Client: The target is a polyketide cyclase from Pseudomonadota, possibly a single domain of it.

Target sequence: MKITKSVIVNRSADLMWKIAADEFDQAYKWMGFVHKSYRTEGGEPVQGAPMEGRVCEFTDKPNGLKAREKILSYSAENKRLVFDVVPVDTPVVFPVRVNVVTLTVKALGPERSQVTWESDVALTALGYLIYPLLKRGLAKNFATIMQELKAYAEQQVSAVAA

Starting binder: EEEEEEEEEEEEEEEELLAAVLVFVKMLLKAGMNPDAIIQFFYFIFGDLLKDDDDDDDDEKKELLELFKAIVKLVEKAKAQ

Backbone model:
């Protein structure tokens, strides 16, 4: 299942890269689906990455849904980040096996950029049972994530204060 | 007549989706997934689809709400056992 969402943000590419990639563990500040996020410890970051990965907790419940996310590729020069999203403590038949996300930032001007979210979602057989519903819900969620990033970034002071 | 046939086909497709989702929930419960996490998962999938405060013309919204209610009922029944 492949889903791509993009957003045009009235801020610099450097600011967008800082928010989305350099501050990877701070997703709780802007991503409404994320209740809590923090960096993972115990492994080595891939070349150039600021951290190994993150955990995102989607609820404040002790046994609630959460995901472990590992940075697979990190290029500040190309403003390209690849990470996986793996559900934690779910049965092996859980509908989403892994979501591999490619996030890119492209400068369109000094205070204008495009952020692109490309998801490649590997499903289980049970995921294919509800495929139309799952695709519609995930597409909406990824679009919401992009709009929340835009809103958060555009509430920040301009590049002078970043 | 054509409107009536289209409505019957849409109702059949809706019933098939409901049945598929209820089988899906039952299989997650059988696999030992936390019942509350199952509800959270469907809230994650449906939540933004249900948030729009548009006019009450959305038959799609009504169907999603009924589907979510059926899921909650099934999960709550499983928790009582």
């Amino acid at each position: 299942m492949k889903i791509t969402k993009s957003v045009i943000v009235n801020r610099s590419a450097d600011l967008m890269w800082k928010i989305a990639a350099d501050e990877f563990d701070q997703a709780y500040k802007w991503m409404g689906f994320v209740h809590k996020s923090y960096r993972t410890e115990g492994g080595e970051p891939v070349q150039g990455a600021p951290m190994e990965g993150r955990v995102c907790e989607f609820t404040d419940k002790p046994n609630g849904l959460k995901a472990r996310e590992k940075i697979l590729s990190y290029s500040a020069e190309n403003k390209r980040l690849v990470f996986d999203v793996v559900p934690v403590d779910t049965p092996v038949v859980f509908p989403v096996r892994v979501n591999v996300v490619t996030l890119t930032v492209k400068a369109l001007g000094p205070e204008r950029s495009q952020v692109t979210w490309e998801s490649d979602v590997a499903l289980t057989a049970l995921g294919y049972l509800i495929y139309p519903l799952l695709k519609r819900g995930l597409a909406k969620n990824f679009a919401t994530i992009m709009q929340e990033l835009k809103a958060y970034a555009e509430q920040q002071v301009s590049a002078v204060a970043a | 007549e054509e409107e009536e046939e289209e409505e019957e086909e849409e109702e059949e497709e809706e019933e098939e989706l409901l049945a598929a989702v209820l089988v899906f929930v039952k299989m997650l419960l059988k696999a030992g997934m936390n019942p509350d996490a199952i509800i959270q998962f469907f809230y994650f999938i449906f939540g933004d689809l249900l948030k729009d405060d548009d006019d009450d013309d959305d038959d799609e919204k009504k169907e999603l709400l009924e589907l979510f209610k059926a899921i909650v009922k099934l999960v709550e029944k499983a928790k009582a056992q």

Consultant: All structures and binding outcomes here are computed, not measured.

Client: What happens with glycine in place of Ala37 and serine in place of Ile45, both in the binder's second helix?

Consultant: Predicted binding is weaker, so the starting design remains the current lead. Ala37 only grazes the target, but Ile45 rests against its Leu133 and Leu134. The mutant has no reliable pose; serine may cover those leucines poorly, and glycine may loosen the helix.

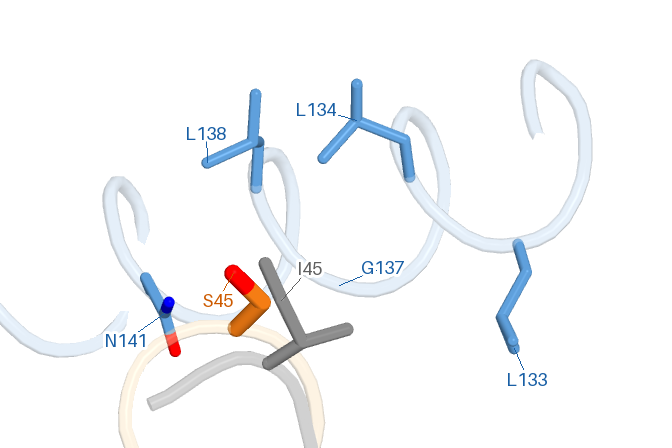
Serine in place of Ile45 near target Leu133 and Leu134, with the old side chain gray, the new one orange and target residues blue. Only one of the repeated predictions is pictured each time, with dashes for its possible hydrogen bonds; some don't hold up in repeat predictions, and the text doesn't count them.

Client: And alanine in place of Val21, with tyrosine in place of Phe46?

Consultant: The pair is predicted to diminish binding. Val21, in the first helix, brushes target Ile130 and Leu133, and Phe46 leans on that leucine. The new pose is uncertain, but less bulk and an added hydroxyl could both suit this greasy patch poorly.

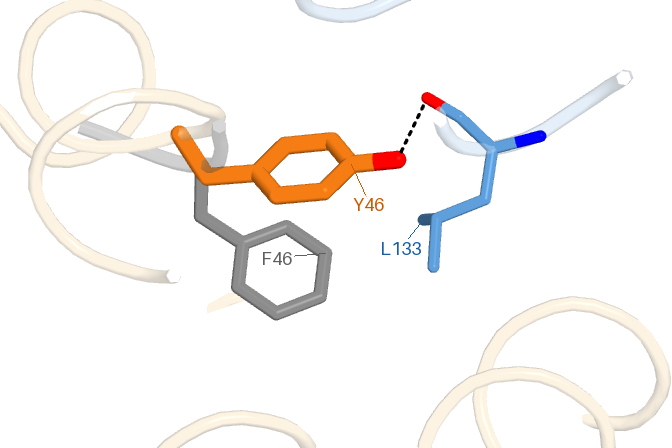
Tyrosine in place of Phe46, beside target Leu133.

Client: What about phenylalanine in place of Met27 and tyrosine in place of Phe42?

Consultant: Predicted binding is weaker. Met27 touches target Leu126, while Phe42 just reaches target Leu133. Both replacements are bulkier, but without a dependable pose the cause stays open.

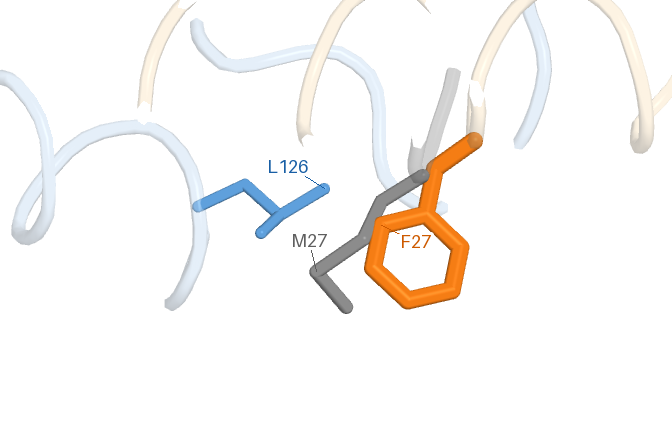
Phenylalanine in place of Met27, beside target Leu126.

Client: Arginine in place of Asn34 and asparagine in place of Leu67?

Consultant: Predicted binding is much weaker, with no trustworthy pose. Asn34, in a loop, and Leu67, in the third helix, only skim target Asn63 and Leu133 respectively, which explains little. Losing the leucine might destabilize the binder's own core.

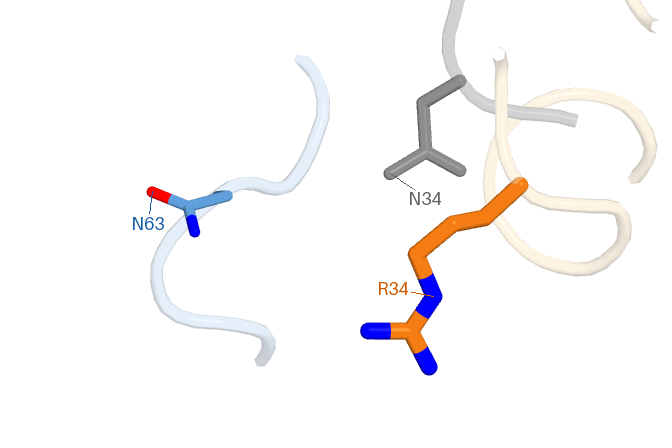
Arginine in place of Asn34, near target Asn63.

Client: Tyrosine in place of Phe24 and leucine in place of Asp56?

Consultant: These are predicted to boost binding, and the mutant becomes the current lead. Phe24, in the first helix, lies against target Pro95, Leu126 and Ile130. Tyrosine keeps those contacts, reaches Leu129, and hydrogen-bonds to the backbone of target Val93 and Gly127. Leu56, in a loop, merely grazes target Arg136. The hydroxyl, anchoring the ring in its nonpolar surroundings, is the likelier contributor, though neither substitution appears alone.

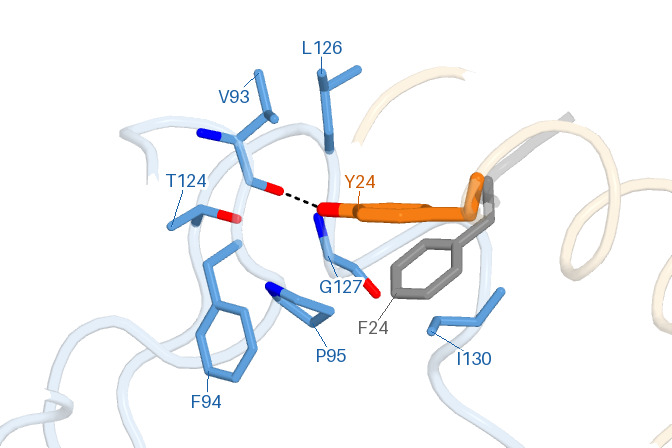
Tyrosine in place of Phe24, among target Val93, Pro95, Leu126, Gly127 and Ile130.

Client: Then histidine in place of Tyr24 and aspartate in place of Phe41?

Consultant: Predicted binding is far weaker, and the pose is unresolved. Histidine may be too short for tyrosine's hydrogen bonds. Phe41 nestles against target Leu65, Phe94, Pro95 and Leu134, where burying a charge would probably be costly.

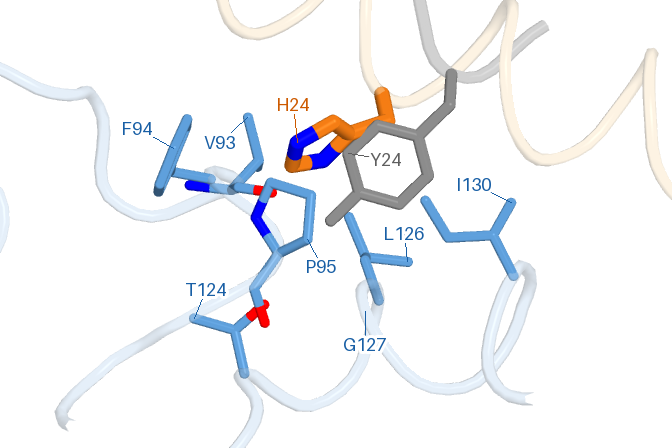
Histidine in place of Tyr24, laid onto the earlier design's pose near target Val93 and Gly127.

Client: Arginine in place of Leu17, glycine in place of Ala31, lysine in place of Asn34 and valine in place of Gln40?

Consultant: Together they are predicted to diminish binding sharply, leaving no credible pose. In the current lead, Leu17 meets target Ile130 and Pro132, Ala31 meets Pro91, and Asn34 skims Asn63. Gln40 hydrogen-bonds to the backbone of target Leu65, which valine's side chain cannot do. No single substitution can be blamed.

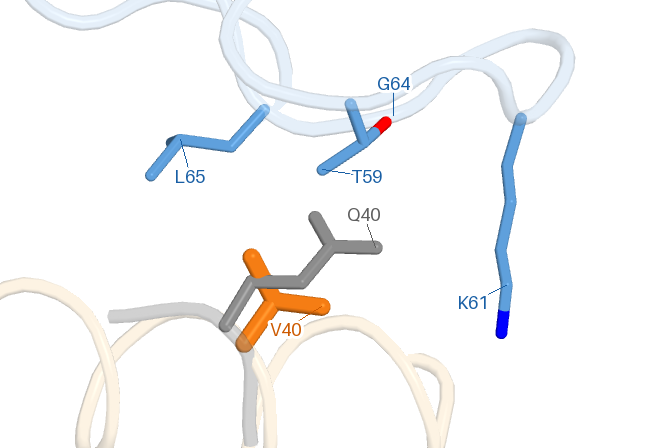
Valine in place of Gln40, near target Thr59 and Leu65.

Client: Tryptophan in place of Met33 and histidine in place of Phe44?

Consultant: Predicted binding is much weaker. Met33, in a loop, touches target Pro91 and Phe94; Phe44 touches target Phe33 and Asn141. The mutant cannot be placed reliably, but tryptophan may crowd the first site, and histidine may be too polar for the second.

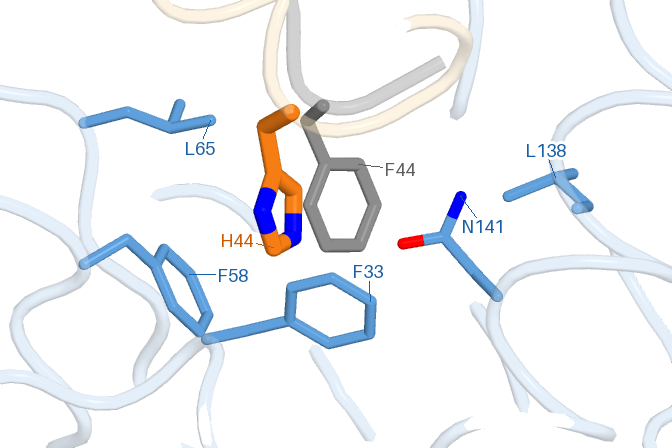
Histidine in place of Phe44, near target Phe33, Phe58 and Asn141.

Client: Suppose we have phenylalanine in place of Leu17, methionine in place of Leu28, leucine in place of Phe41 and tyrosine in place of Phe44?

Consultant: That is predicted to diminish binding greatly, and no firm pose emerges. All four positions make nonpolar contacts in the current lead, including Leu28 with target Val93 and Phe94. The replacements stay largely hydrophobic, so shape may matter as well as greasiness.

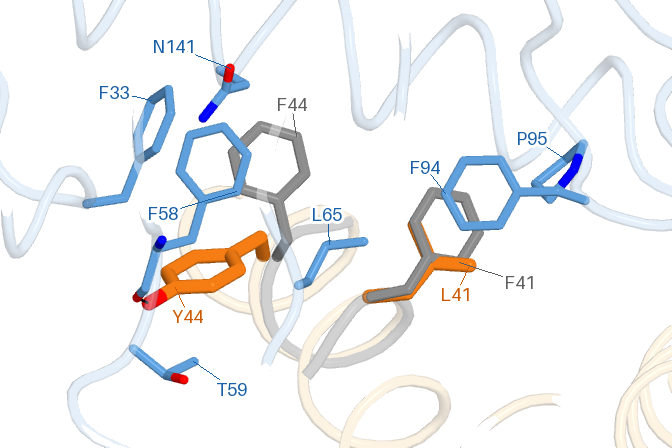
Leucine in place of Phe41 and tyrosine in place of Phe44, near target Phe33, Leu65, Phe94 and Pro95.

Client: Asparagine in place of both Ala37 and Gln40, leucine in place of Ile45 and glutamate in place of Asp48?

Consultant: Predicted binding is stronger, making this mutant the current lead. All four lie in the second helix. Where alanine made only glancing contact, Asn37 hydrogen-bonds to the backbone of target Asn63 and Leu65, while Asn40 gives up glutamine's bond to Leu65. Leu45 keeps target Leu133, Leu134 and Leu138 and adds Gly137. Glu48 retains the hydrogen bond to target Thr144 and trades contact with Phe33 for Lys140, a favorable neighbor for an acid. The credit belongs to the group.

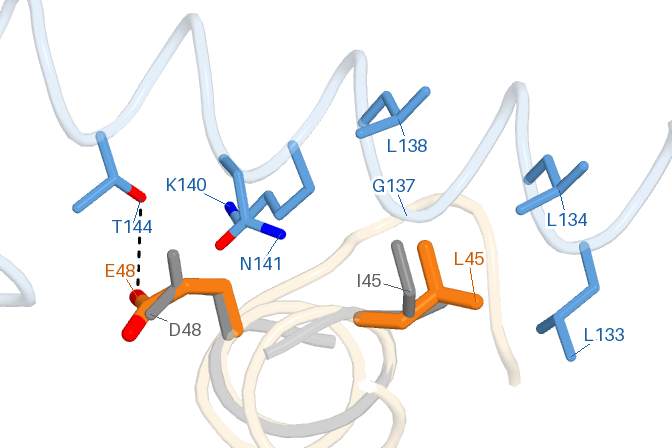
Leucine in place of Ile45 and glutamate in place of Asp48, near target Leu134, Gly137, Lys140 and Thr144.

Client: Threonine in place of Glu2 and isoleucine in place of Val21?

Consultant: Predicted binding is weaker. Position 2 stays clear of the target, while Ile21 keeps target Ile130 and adds Leu133, which binder Phe42 now also touches. These added contacts do not explain the loss.

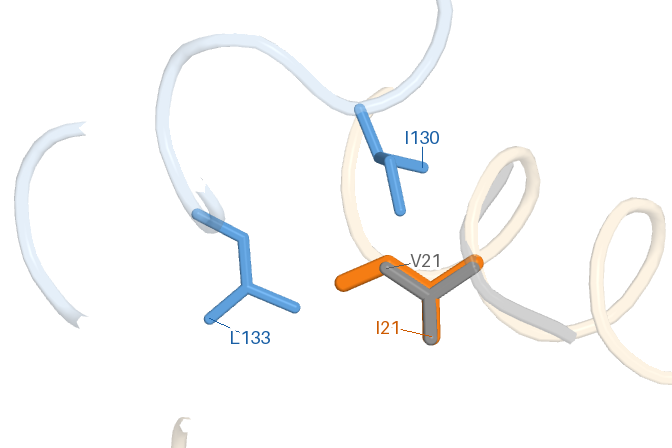
Isoleucine in place of Val21, beside target Ile130 and Leu133.

Client: Leucine in place of Met27, isoleucine in place of both Asn37 and Leu45, and glutamate in place of Leu56?

Consultant: The set is predicted to diminish binding steeply. Leu27 loses target Leu126, Ile37 lacks asparagine's hydrogen bonds, and Ile45 no longer touches target Gly137. Glu56 swaps contact with target Arg136 for a salt bridge to Lys140, apparently too little to compensate.

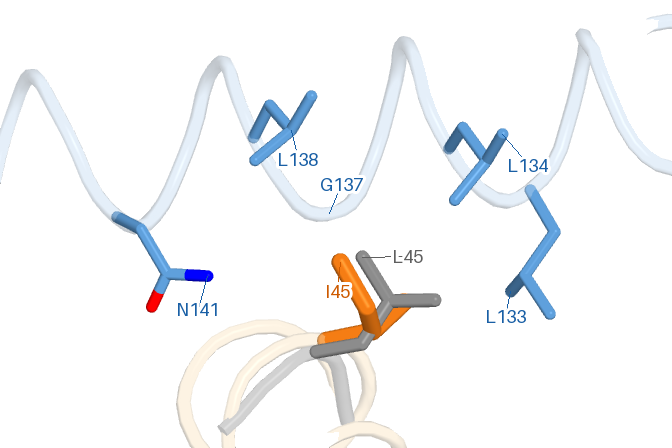
Isoleucine in place of Leu45, near target Leu133, Leu134, Gly137 and Leu138.

Client: Isoleucine in place of both Ala20 and Leu28?

Consultant: Predicted binding is far weaker, with no settled pose. Ala20 lightly touches target Leu129 and Ile130, and Leu28 sits against target Val93 and Phe94. Isoleucine branches close to the backbone and may fit poorly along this face of the first helix.

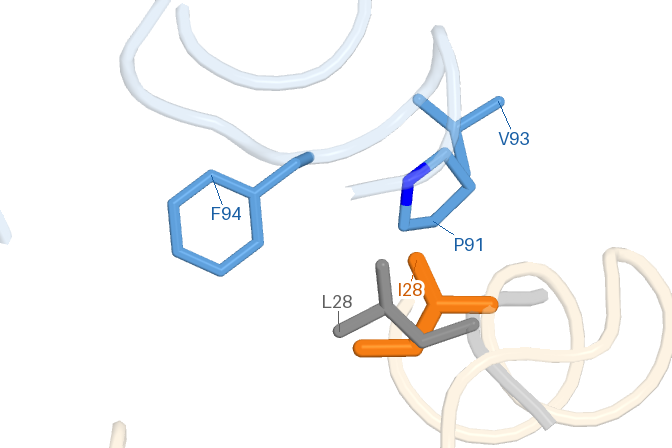
Isoleucine in place of Leu28, near target Pro91, Val93 and Phe94.

Client: Phenylalanine in place of Ala31 and tyrosine in place of Asn37?

Consultant: They are predicted to diminish binding. Phe31 keeps target Pro91 and adds Val93. Tyr37 reaches target Val88 and Thr90, and its hydrogen bonds go to the backbone of Lys66 and Val88 instead of Asn63 and Leu65. Asparagine's bonds may be better placed, but the contacts alone give no clear reason.

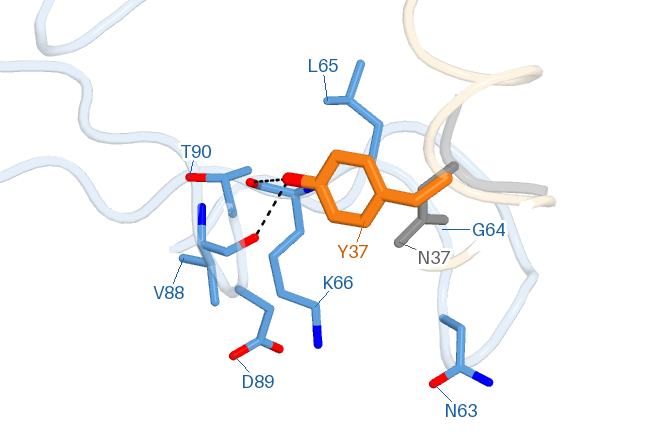
Tyrosine in place of Asn37, near target Asn63, Leu65, Lys66, Val88 and Thr90.

Client: Histidine in place of Asn37 and phenylalanine in place of Leu45?

Consultant: Predicted binding is much weaker, and the pose is in doubt. Histidine may miss asparagine's backbone partners, and phenylalanine may be too large for leucine's seat against the target helix around Gly137.

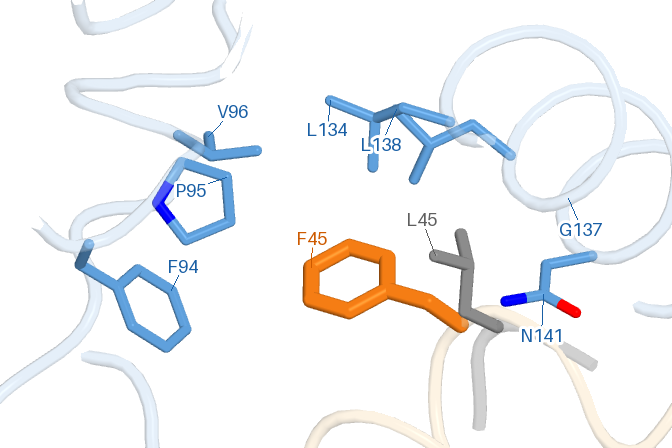
Phenylalanine in place of Leu45, near target Leu134, Gly137 and Leu138.

Client: Leucine in place of Met27 and methionine in place of Phe44?

Consultant: This mutant is predicted to boost binding and becomes the current lead. Met44 keeps target Phe33 and the backbone hydrogen bond to Asn141, and newly reaches Phe58. A flexible nonpolar chain may fit those rings better than another ring does. Leu27 only brushes target Val93 and Leu126, so Met44 is the more plausible contributor, though that is an inference.

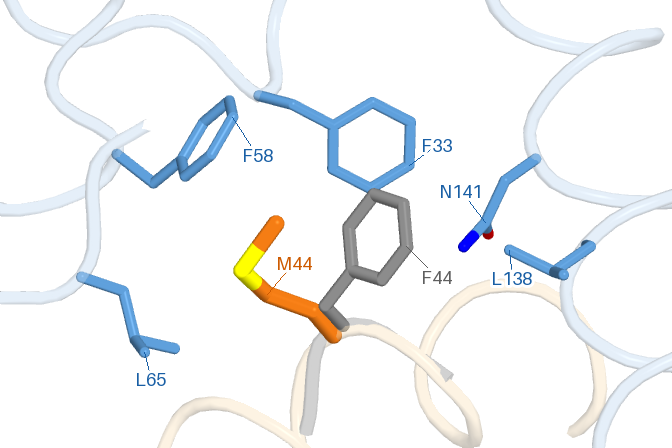
Methionine in place of Phe44, near target Phe33, Phe58 and Asn141.

Client: Which design is best overall?

Consultant: That last mutant, with a confident modelled interface and far stronger predicted binding than the start. It carries forward Tyr24, Leu27, Asn37, Asn40, Met44, Leu45, Glu48 and Leu56.

Final binder: EEEEEEEEEEEEEEEELLAAVLVYVKLLLKAGMNPDNIINFFYMLFGELLKDDDDLDDDEKKELLELFKAIVKLVEKAKAQ

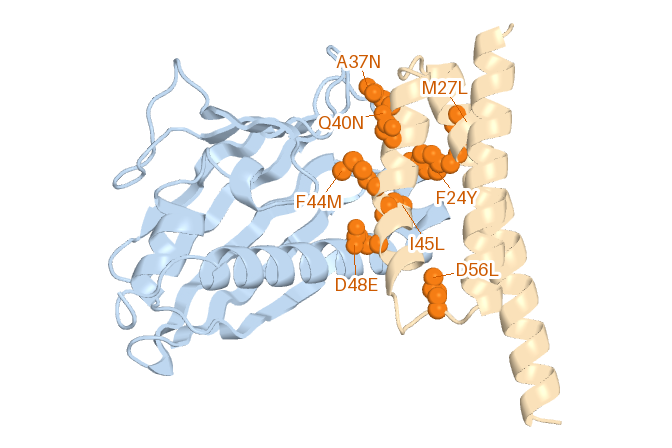
The final complex, with the target pale blue, the binder pale orange and side chains that differ from the start as orange spheres.

Client: What does this target want from a binder?

Consultant: The predictions favor a closely fitted hydrophobic face with well-placed hydrogen bonds. On the binder, that means tyrosine at 24 and asparagine at 37 to engage exposed target backbone, Leu28, Met33 and Phe41 around target Phe94, flexible methionine at 44 against target Phe33 and Phe58, and leucine at 45 against the target helix at Gly137. Glutamate at 48 suits target Lys140 and Thr144.

They disfavor polar or charged replacements at 41, 44 and 45, rings at 37, and extra bulk at 20, 31 and 45. Each of these comes paired with other substitutions, so the individual lessons are tentative. More contact alone does not ensure stronger predicted binding.